# Minibinder variants against a Solirubrobacter universal stress protein

The target is a universal stress protein family protein from Solirubrobacter.

Target sequence: MAAHVIVLANRTAAAPELIEALVHRGERGPIVATLVMPAGGPGTAERAVAHERLEGALMEWRRAGIKSCDGMVCDPHPLEALSEVWDPMRHDEVIVATLPGQSSRWIRADLPHAVARYTGVSVMHVVAHDPEEHVVTSPAPVHEKAPLGPLSVLAWGGRRS

Starting binder: NVEILPEEEILRRLREAEEEYARKMAGLNQARANGSVSEDDYARLAHYYRSHYRLAVRRAARHSTPALAAWIREQYGEIDFSAMDVGD

Structure prediction before any mutation:
Amino acid sequence: MAAHVIVLANRTAAAPELIEALVHRGERGPIVATLVMPAGGPGTAERAVAHERLEGALMEWRRAGIKSCDGMVCDPHPLEALSEVWDPMRHDEVIVATLPGQSSRWIRADLPHAVARYTGVSVMHVVAHDPEEHVVTSPAPVHEKAPLGPLSVLAWGGRRS
Amino acid sequence: NVEILPEEEILRRLREAEEEYARKMAGLNQARANGSVSEDDYARLAHYYRSHYRLAVRRAARHSTPALAAWIREQYGEIDFSAMDVGD
């Protein structure tokens, strides 16, 4: 029986760190992953950008082997976005993907804790980098600086192996 | 980025949230009394209805002037206002 995993992410949705976490989770059993993406803002333009980001992220997820996935663009406020989707009788787990601490308003707001309180389930906190920060026409950096120990911390006592 | 709404609209939203929460809990309490829901499912749904209600109250406060938001906090008790910016 597949676990239904809700993923709350915006700019980190296509980040390698998040995709690796999803692939690793899928190794412990089948999953269905639903990407909940808060819009960048309330306007139509921001929602359109978010839709493009969502579709790009889902394509990368599928390329990495996460075949049972879908997503939707939701309210700009992340906990409101989650509330548009969360169903305690259908959903089993939550992953929250944030930028690193110094760059993350979600970490500063303690979003993983708020999500755990709202849902009542285990929340996995994945720290990732914004994939779009380095999208330029010049040659990409010859080696992309790997994060020096991402701030990946389980917000709750949820099990991972 | 949050639009401030007229007080009348805020009060309407608060009433709707209160009424929805009361309806959901009444239905859930009946289901437990009738044996239609397990104790585990009761606990999960009760938690969800309360959390959803608290989020609706918090949302109303976010769209309120500072004075109205303070009044909401006084009337509805402490609400988890862990701030979430749009920017992650």

Every structure and binding effect described here is predicted by computation rather than measured.

## Arg62→Val and Asp88→Asn

Arg62, on the binder's second helix, rests against target His77. Asp88, ending the binder's tail, hydrogen-bonds to target Arg11, Leu99, Ser104, Arg105 and Trp106. The mutant is a poorer predicted binder, so the start stays. The binder shifts, Val62 finds no steady partner, and Asn88 only grazes target Gly40. Lost contacts at either site could be responsible.

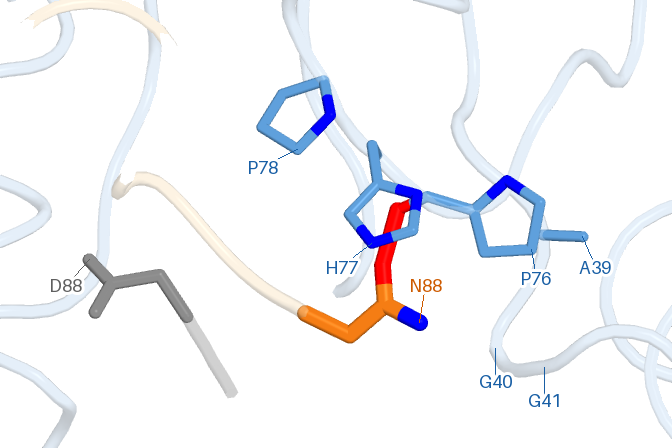
Asp88→Asn, with the old side chain gray, the new one orange, and target residues including Gly40 and His77 blue. Here and below, any dashes link polar atoms that lie close in one sampled model; the text follows the consensus of the predictions, so the two can differ.

## Arg54→Asp and Asp88→Gln

Binder Arg54 sits near the like charge of target Arg117, while Asp88 makes the tail's hydrogen bonds. Predicted binding is about the same, and neither swap is kept. Asp54 has no lasting contact, and Gln88 just brushes target Arg105. Relief of repulsion may offset the lost bonds, or both may matter little.

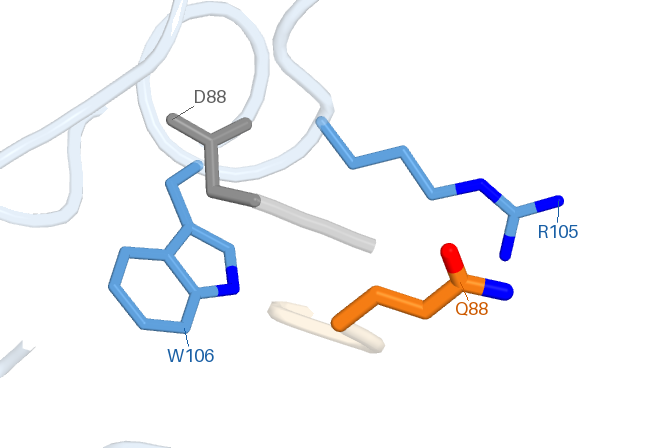
Asp88→Gln beside target Arg105 and Trp106.

## Tyr48→His and His52→Lys

Binder Tyr48 lies against target Trp86 and Pro88, and binder His52 hydrogen-bonds to target Tyr118. This mutant is a better predicted binder and becomes the best design so far. His48 keeps both partners, while Lys52 only skims target Ser83 and Tyr118. The binder resettles, with its Arg59 and Arg62 forming salt bridges to target Asp75 and Glu80 respectively, so the gain may be indirect.

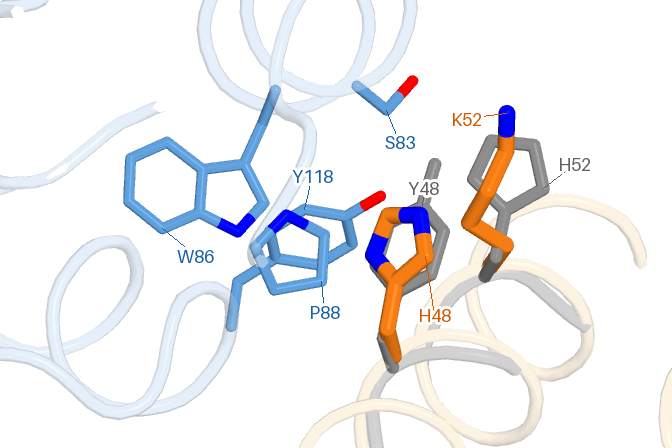
Tyr48→His and His52→Lys with target Ser83, Trp86, Pro88 and Tyr118.

## Tyr76→Pro and Asp85→Gln

Both are binder loop positions: Tyr76 has no steady partner, and Asp85 grazes target Arg105 and Trp106. Predicted binding hardly changes, and the swaps are dropped. Neither new residue engages the target. The binder's Met84 and Val86 lose contacts, suggesting that the tail can rearrange cheaply.

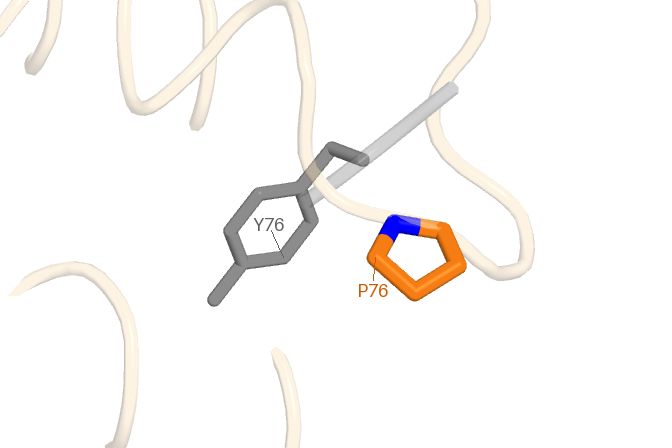
Tyr76→Pro, with no target residue near enough to draw.

## Glu78→Asp and Gly87→Asp

Binder Glu78 makes no lasting contact, and Gly87 lightly meets target Arg11, Arg105 and Trp106. The mutant is about as good a predicted binder as the best design so far, which stays. Asp78 remains free and Asp87 leans on target His77, but the salt bridges from binder Arg59 and Arg62 disappear. Gains and losses may cancel.

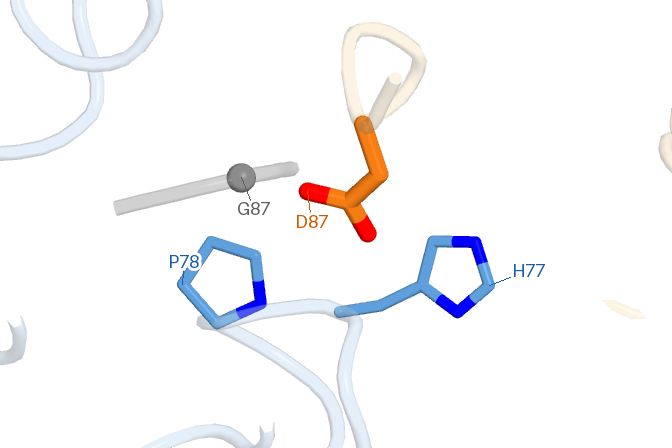
Gly87→Asp near target His77 and Pro78.

## Arg44→Val and Arg54→His

On the binder helix, Arg44 lies along target Met89, while Arg54 now has no steady partner. Predicted binding is far weaker, and both swaps are discarded. The mutant cannot be placed reliably, so there are no new contacts to read. Short, branched valine may fail to reach Met89 and suits a helix poorly, though His54 could contribute.

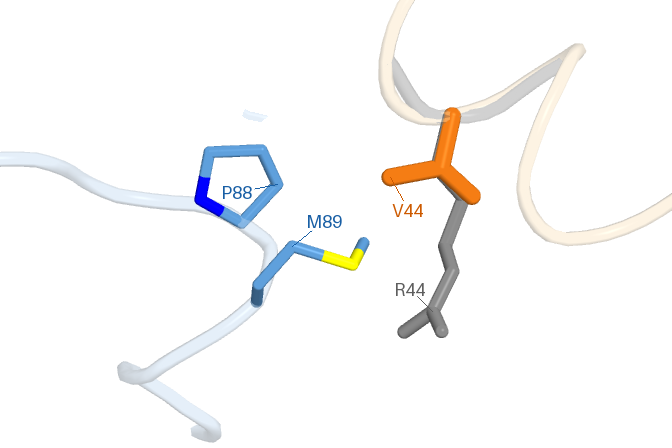
Arg44→Val overlaid on the earlier pose, with target Pro88 and Met89.

## His47→Asn and Asp88→Gln

Binder His47 hydrogen-bonds to the backbone of target Arg117 and Tyr118, and binder Asp88 still holds its network around target Ser104. The result is a much poorer predicted binder, which is set aside. In a shifted pose, Asn47 makes only glancing contact and Gln88 none that lasts. Since Asp88→Gln was tolerated in another pairing, losing the histidine's hydrogen bonds is the likelier cause.

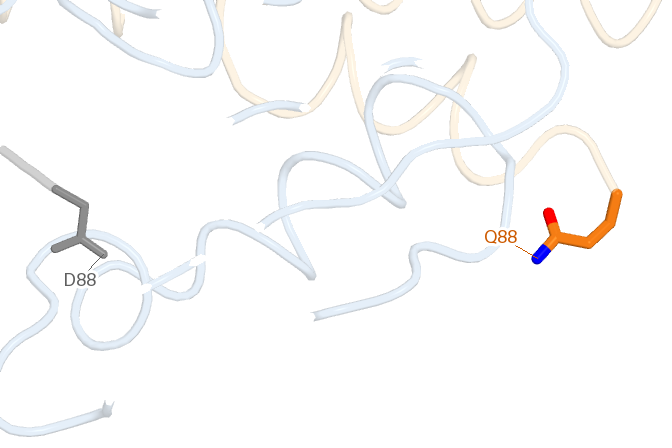
Asp88→Gln, with no target residue within drawing distance.

## Leu45→Ile and Glu78→Leu

Binder Leu45 presses against target Met89, while Glu78, in a binder loop, has no regular partner. Binding is predicted to be far weaker, so neither swap carries forward. No dependable pose emerges. Isoleucine branches next to the backbone and may fit this helical site less well, but the loop swap cannot be excluded.

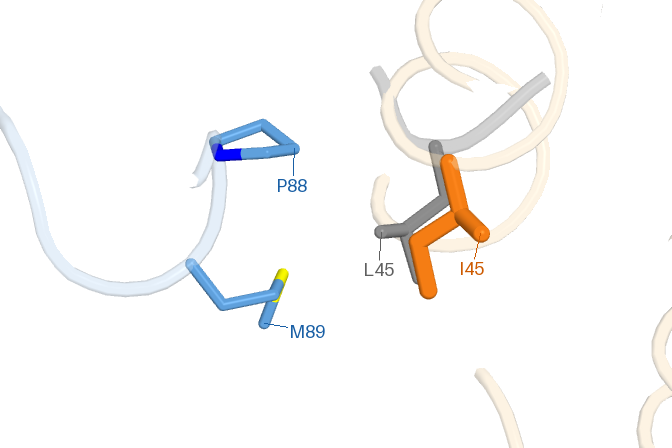
Leu45→Ile beside target Pro88 and Met89.

## Arg59→Met and Ser82→Asp

Binder Arg59 forms a salt bridge with target Asp75 and leans on Glu80; binder Ser82 has no steady contact. Predicted binding is stronger, making this the best design so far. Met59 lies against target His77 and Glu80, while Asp82 stays free. The salt bridges from binder positions 59 and 62 are gone, so nonpolar packing may serve this patch better, although neither swap is tested alone.

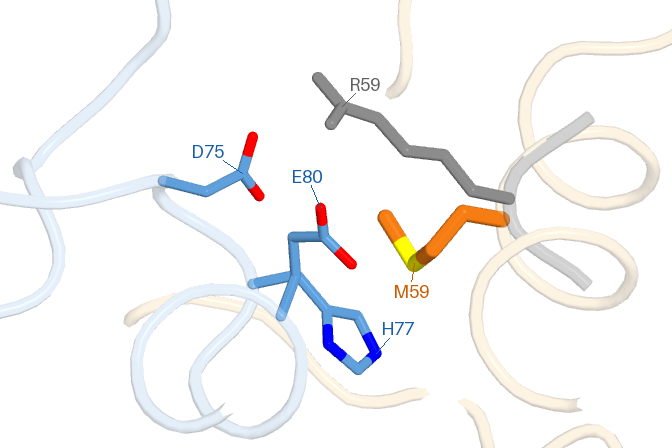
Arg59→Met with target Asp75, His77 and Glu80.

## Arg44→Lys, Arg58→Phe and Asp88→Asn

In the binder, Arg44 contacts target Met89, Arg58 grazes target His77 and Leu79, and Asp88 makes the tail's hydrogen bonds. The mutant is a better predicted binder, and all three swaps carry forward. Lys44 keeps its partner and Phe58 settles against His77. Asn88 gives up the network, but binder Met84 gains a backbone hydrogen bond to target His77, and binder Val86 reaches target Leu79. The aromatic contact and rearranged tail plausibly outweigh the loss.

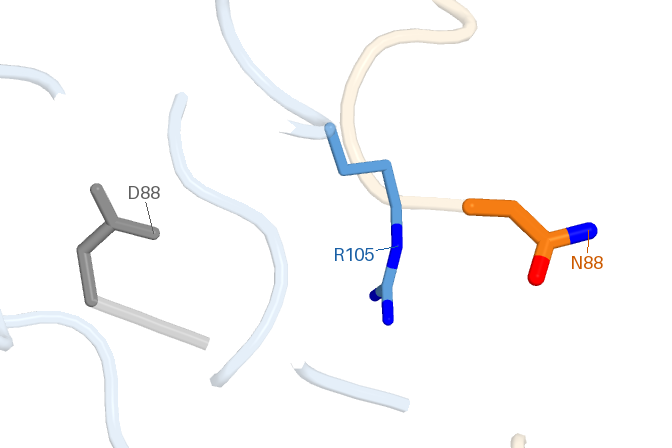
Asp88→Asn near target Arg105.

## Asp41→Glu, Leu55→Pro and Met59→Leu

Along the binder helix, Asp41 touches target Met89, Leu55 target Leu79 and Tyr118, and Met59 target His77 and Glu80. This is a far poorer predicted binder and is not kept. Its placement is uncertain. Proline is the natural suspect, since it lacks the backbone NH that a helix needs, but the other swaps may add to the damage.

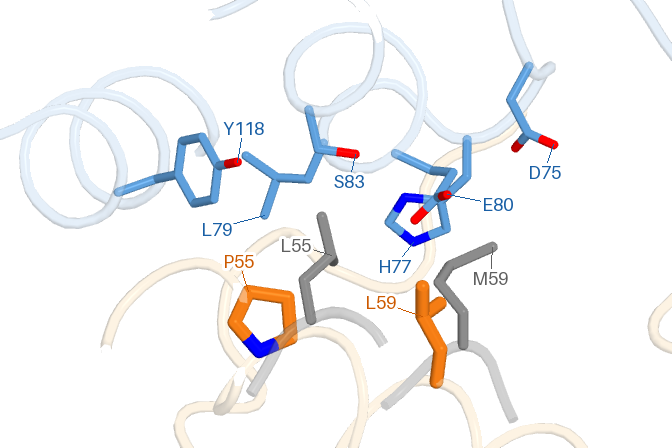
Leu55→Pro and Met59→Leu with target residues including His77, Leu79, Glu80 and Tyr118.

## Asp41→Ser, Ser51→Arg and Gly87→Glu

Binder Ser51 nestles against target Tyr118 and hydrogen-bonds to its backbone. The binder's Asp41 touches target Met89, and its Gly87 skims target His77, Pro78 and Arg105. Predicted binding becomes much weaker, and the best design so far stands. Ser41 keeps its contact and Glu87 brushes Arg105. Arg51 still meets Tyr118 but without the hydrogen bond, which is probably the costly change.

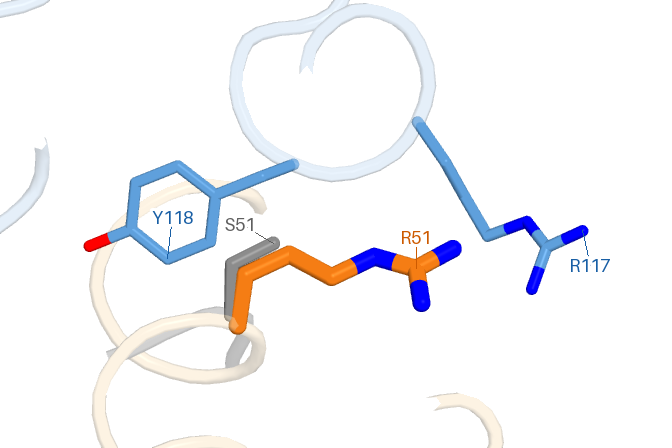
Ser51→Arg beside target Arg117 and Tyr118.

## Leu45→Phe, Ser51→Arg and Leu55→Phe

These binder residues contact, in turn, target Met89, Tyr118, and both Leu79 and Tyr118. The mutant is a much poorer predicted binder and is dropped. It finds no convincing position on the target. All three side chains grow, so crowding of a close-fitting face is a reasonable guess.

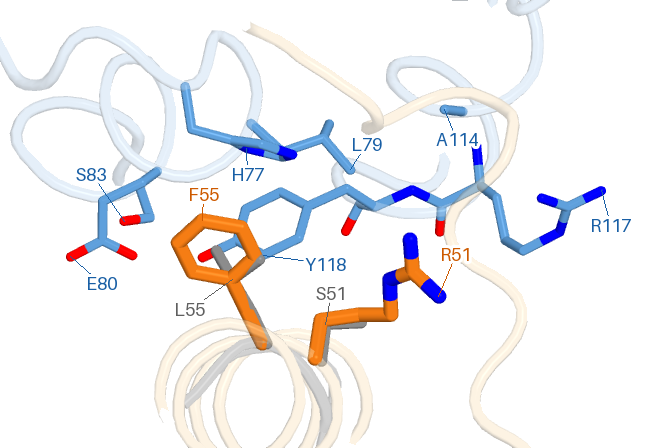
Leu55→Phe and Ser51→Arg overlaid on the earlier pose, with target residues including Leu79, Arg117 and Tyr118.

## His48→Asn and Arg62→Lys

Binder His48 rests on target Trp86 and Pro88, and binder Arg62 on target His77. Predicted binding is essentially level, and the swaps are not adopted. Asn48 retains only Pro88, Lys62 keeps His77, and binder Lys52 gains a hydrogen bond to the backbone of target Ser83. Both positions seem to allow some latitude.

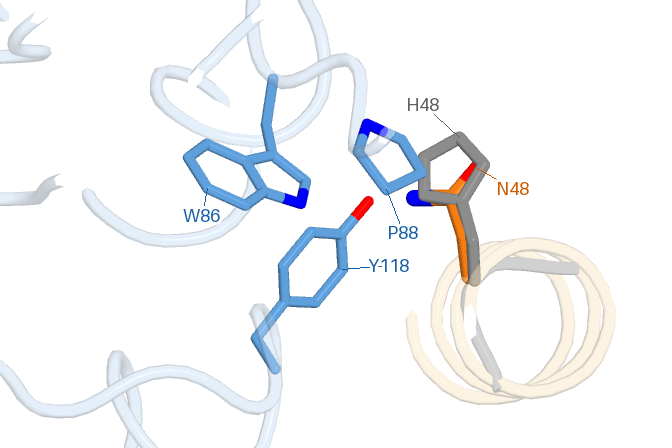
His48→Asn with target Trp86, Pro88 and Tyr118.

## Leu45→Ile and Ser51→Thr

Binder Leu45 sits against target Met89, and binder Ser51 bonds to the backbone of target Tyr118. Predicted binding is far weaker, and the mutant is discarded. Both new side chains still touch their partners, but the binder shifts and Thr51 lacks the hydrogen bond. Branching near the backbone may spoil the fit at either site.

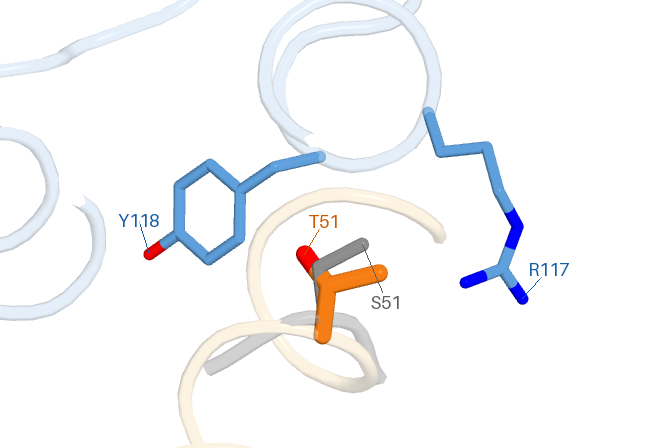
Ser51→Thr beside target Arg117 and Tyr118.

## The final design and what the target wants

The best design overall carries Arg44→Lys, Tyr48→His, His52→Lys, Arg58→Phe, Arg59→Met, Ser82→Asp and Asp88→Asn. It is a far better predicted binder than the start, with a confidently modelled interface.

Final binder: NVEILPEEEILRRLREAEEEYARKMAGLNQARANGSVSEDDYAKLAHHYRSKYRLAVFMAARHSTPALAAWIREQYGEIDFDAMDVGN

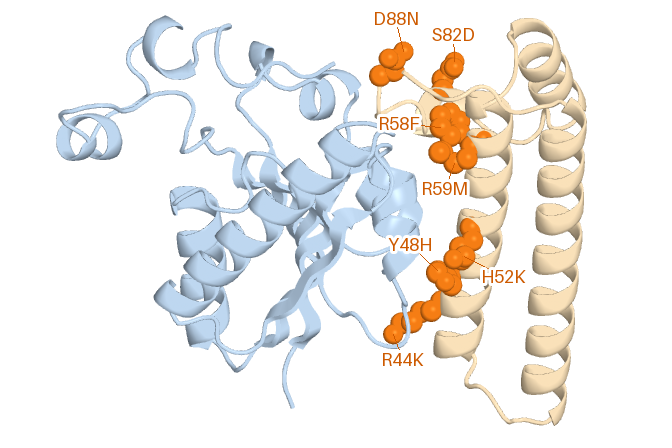
The final complex, with the target pale blue, the binder pale orange, and side chains that differ from the start as orange spheres.

The binder's second helix carries most of the interface, though preferences at single positions are inferences because swaps always came in groups. Against target Met89, the predictions favor a long lysine or arginine at binder position 44 and leucine at 45. Around target Tyr118, they favor binder His47 and a small Ser51, both hydrogen-bonding to the target's backbone, with Leu55 alongside. Binder His48 suits target Trp86 and Pro88.

Around target His77, the predictions favor nonpolar side chains at binder positions 58 and 59 and a long one at 62. The tail adds hydrophobic contacts through Met84 and Val86, and its terminal aspartate appears dispensable. The changes to avoid are those accompanying the largest predicted losses: proline within the helix, shorter side chains at 44 or 47, and extra bulk or branching near the backbone at 45 and 51.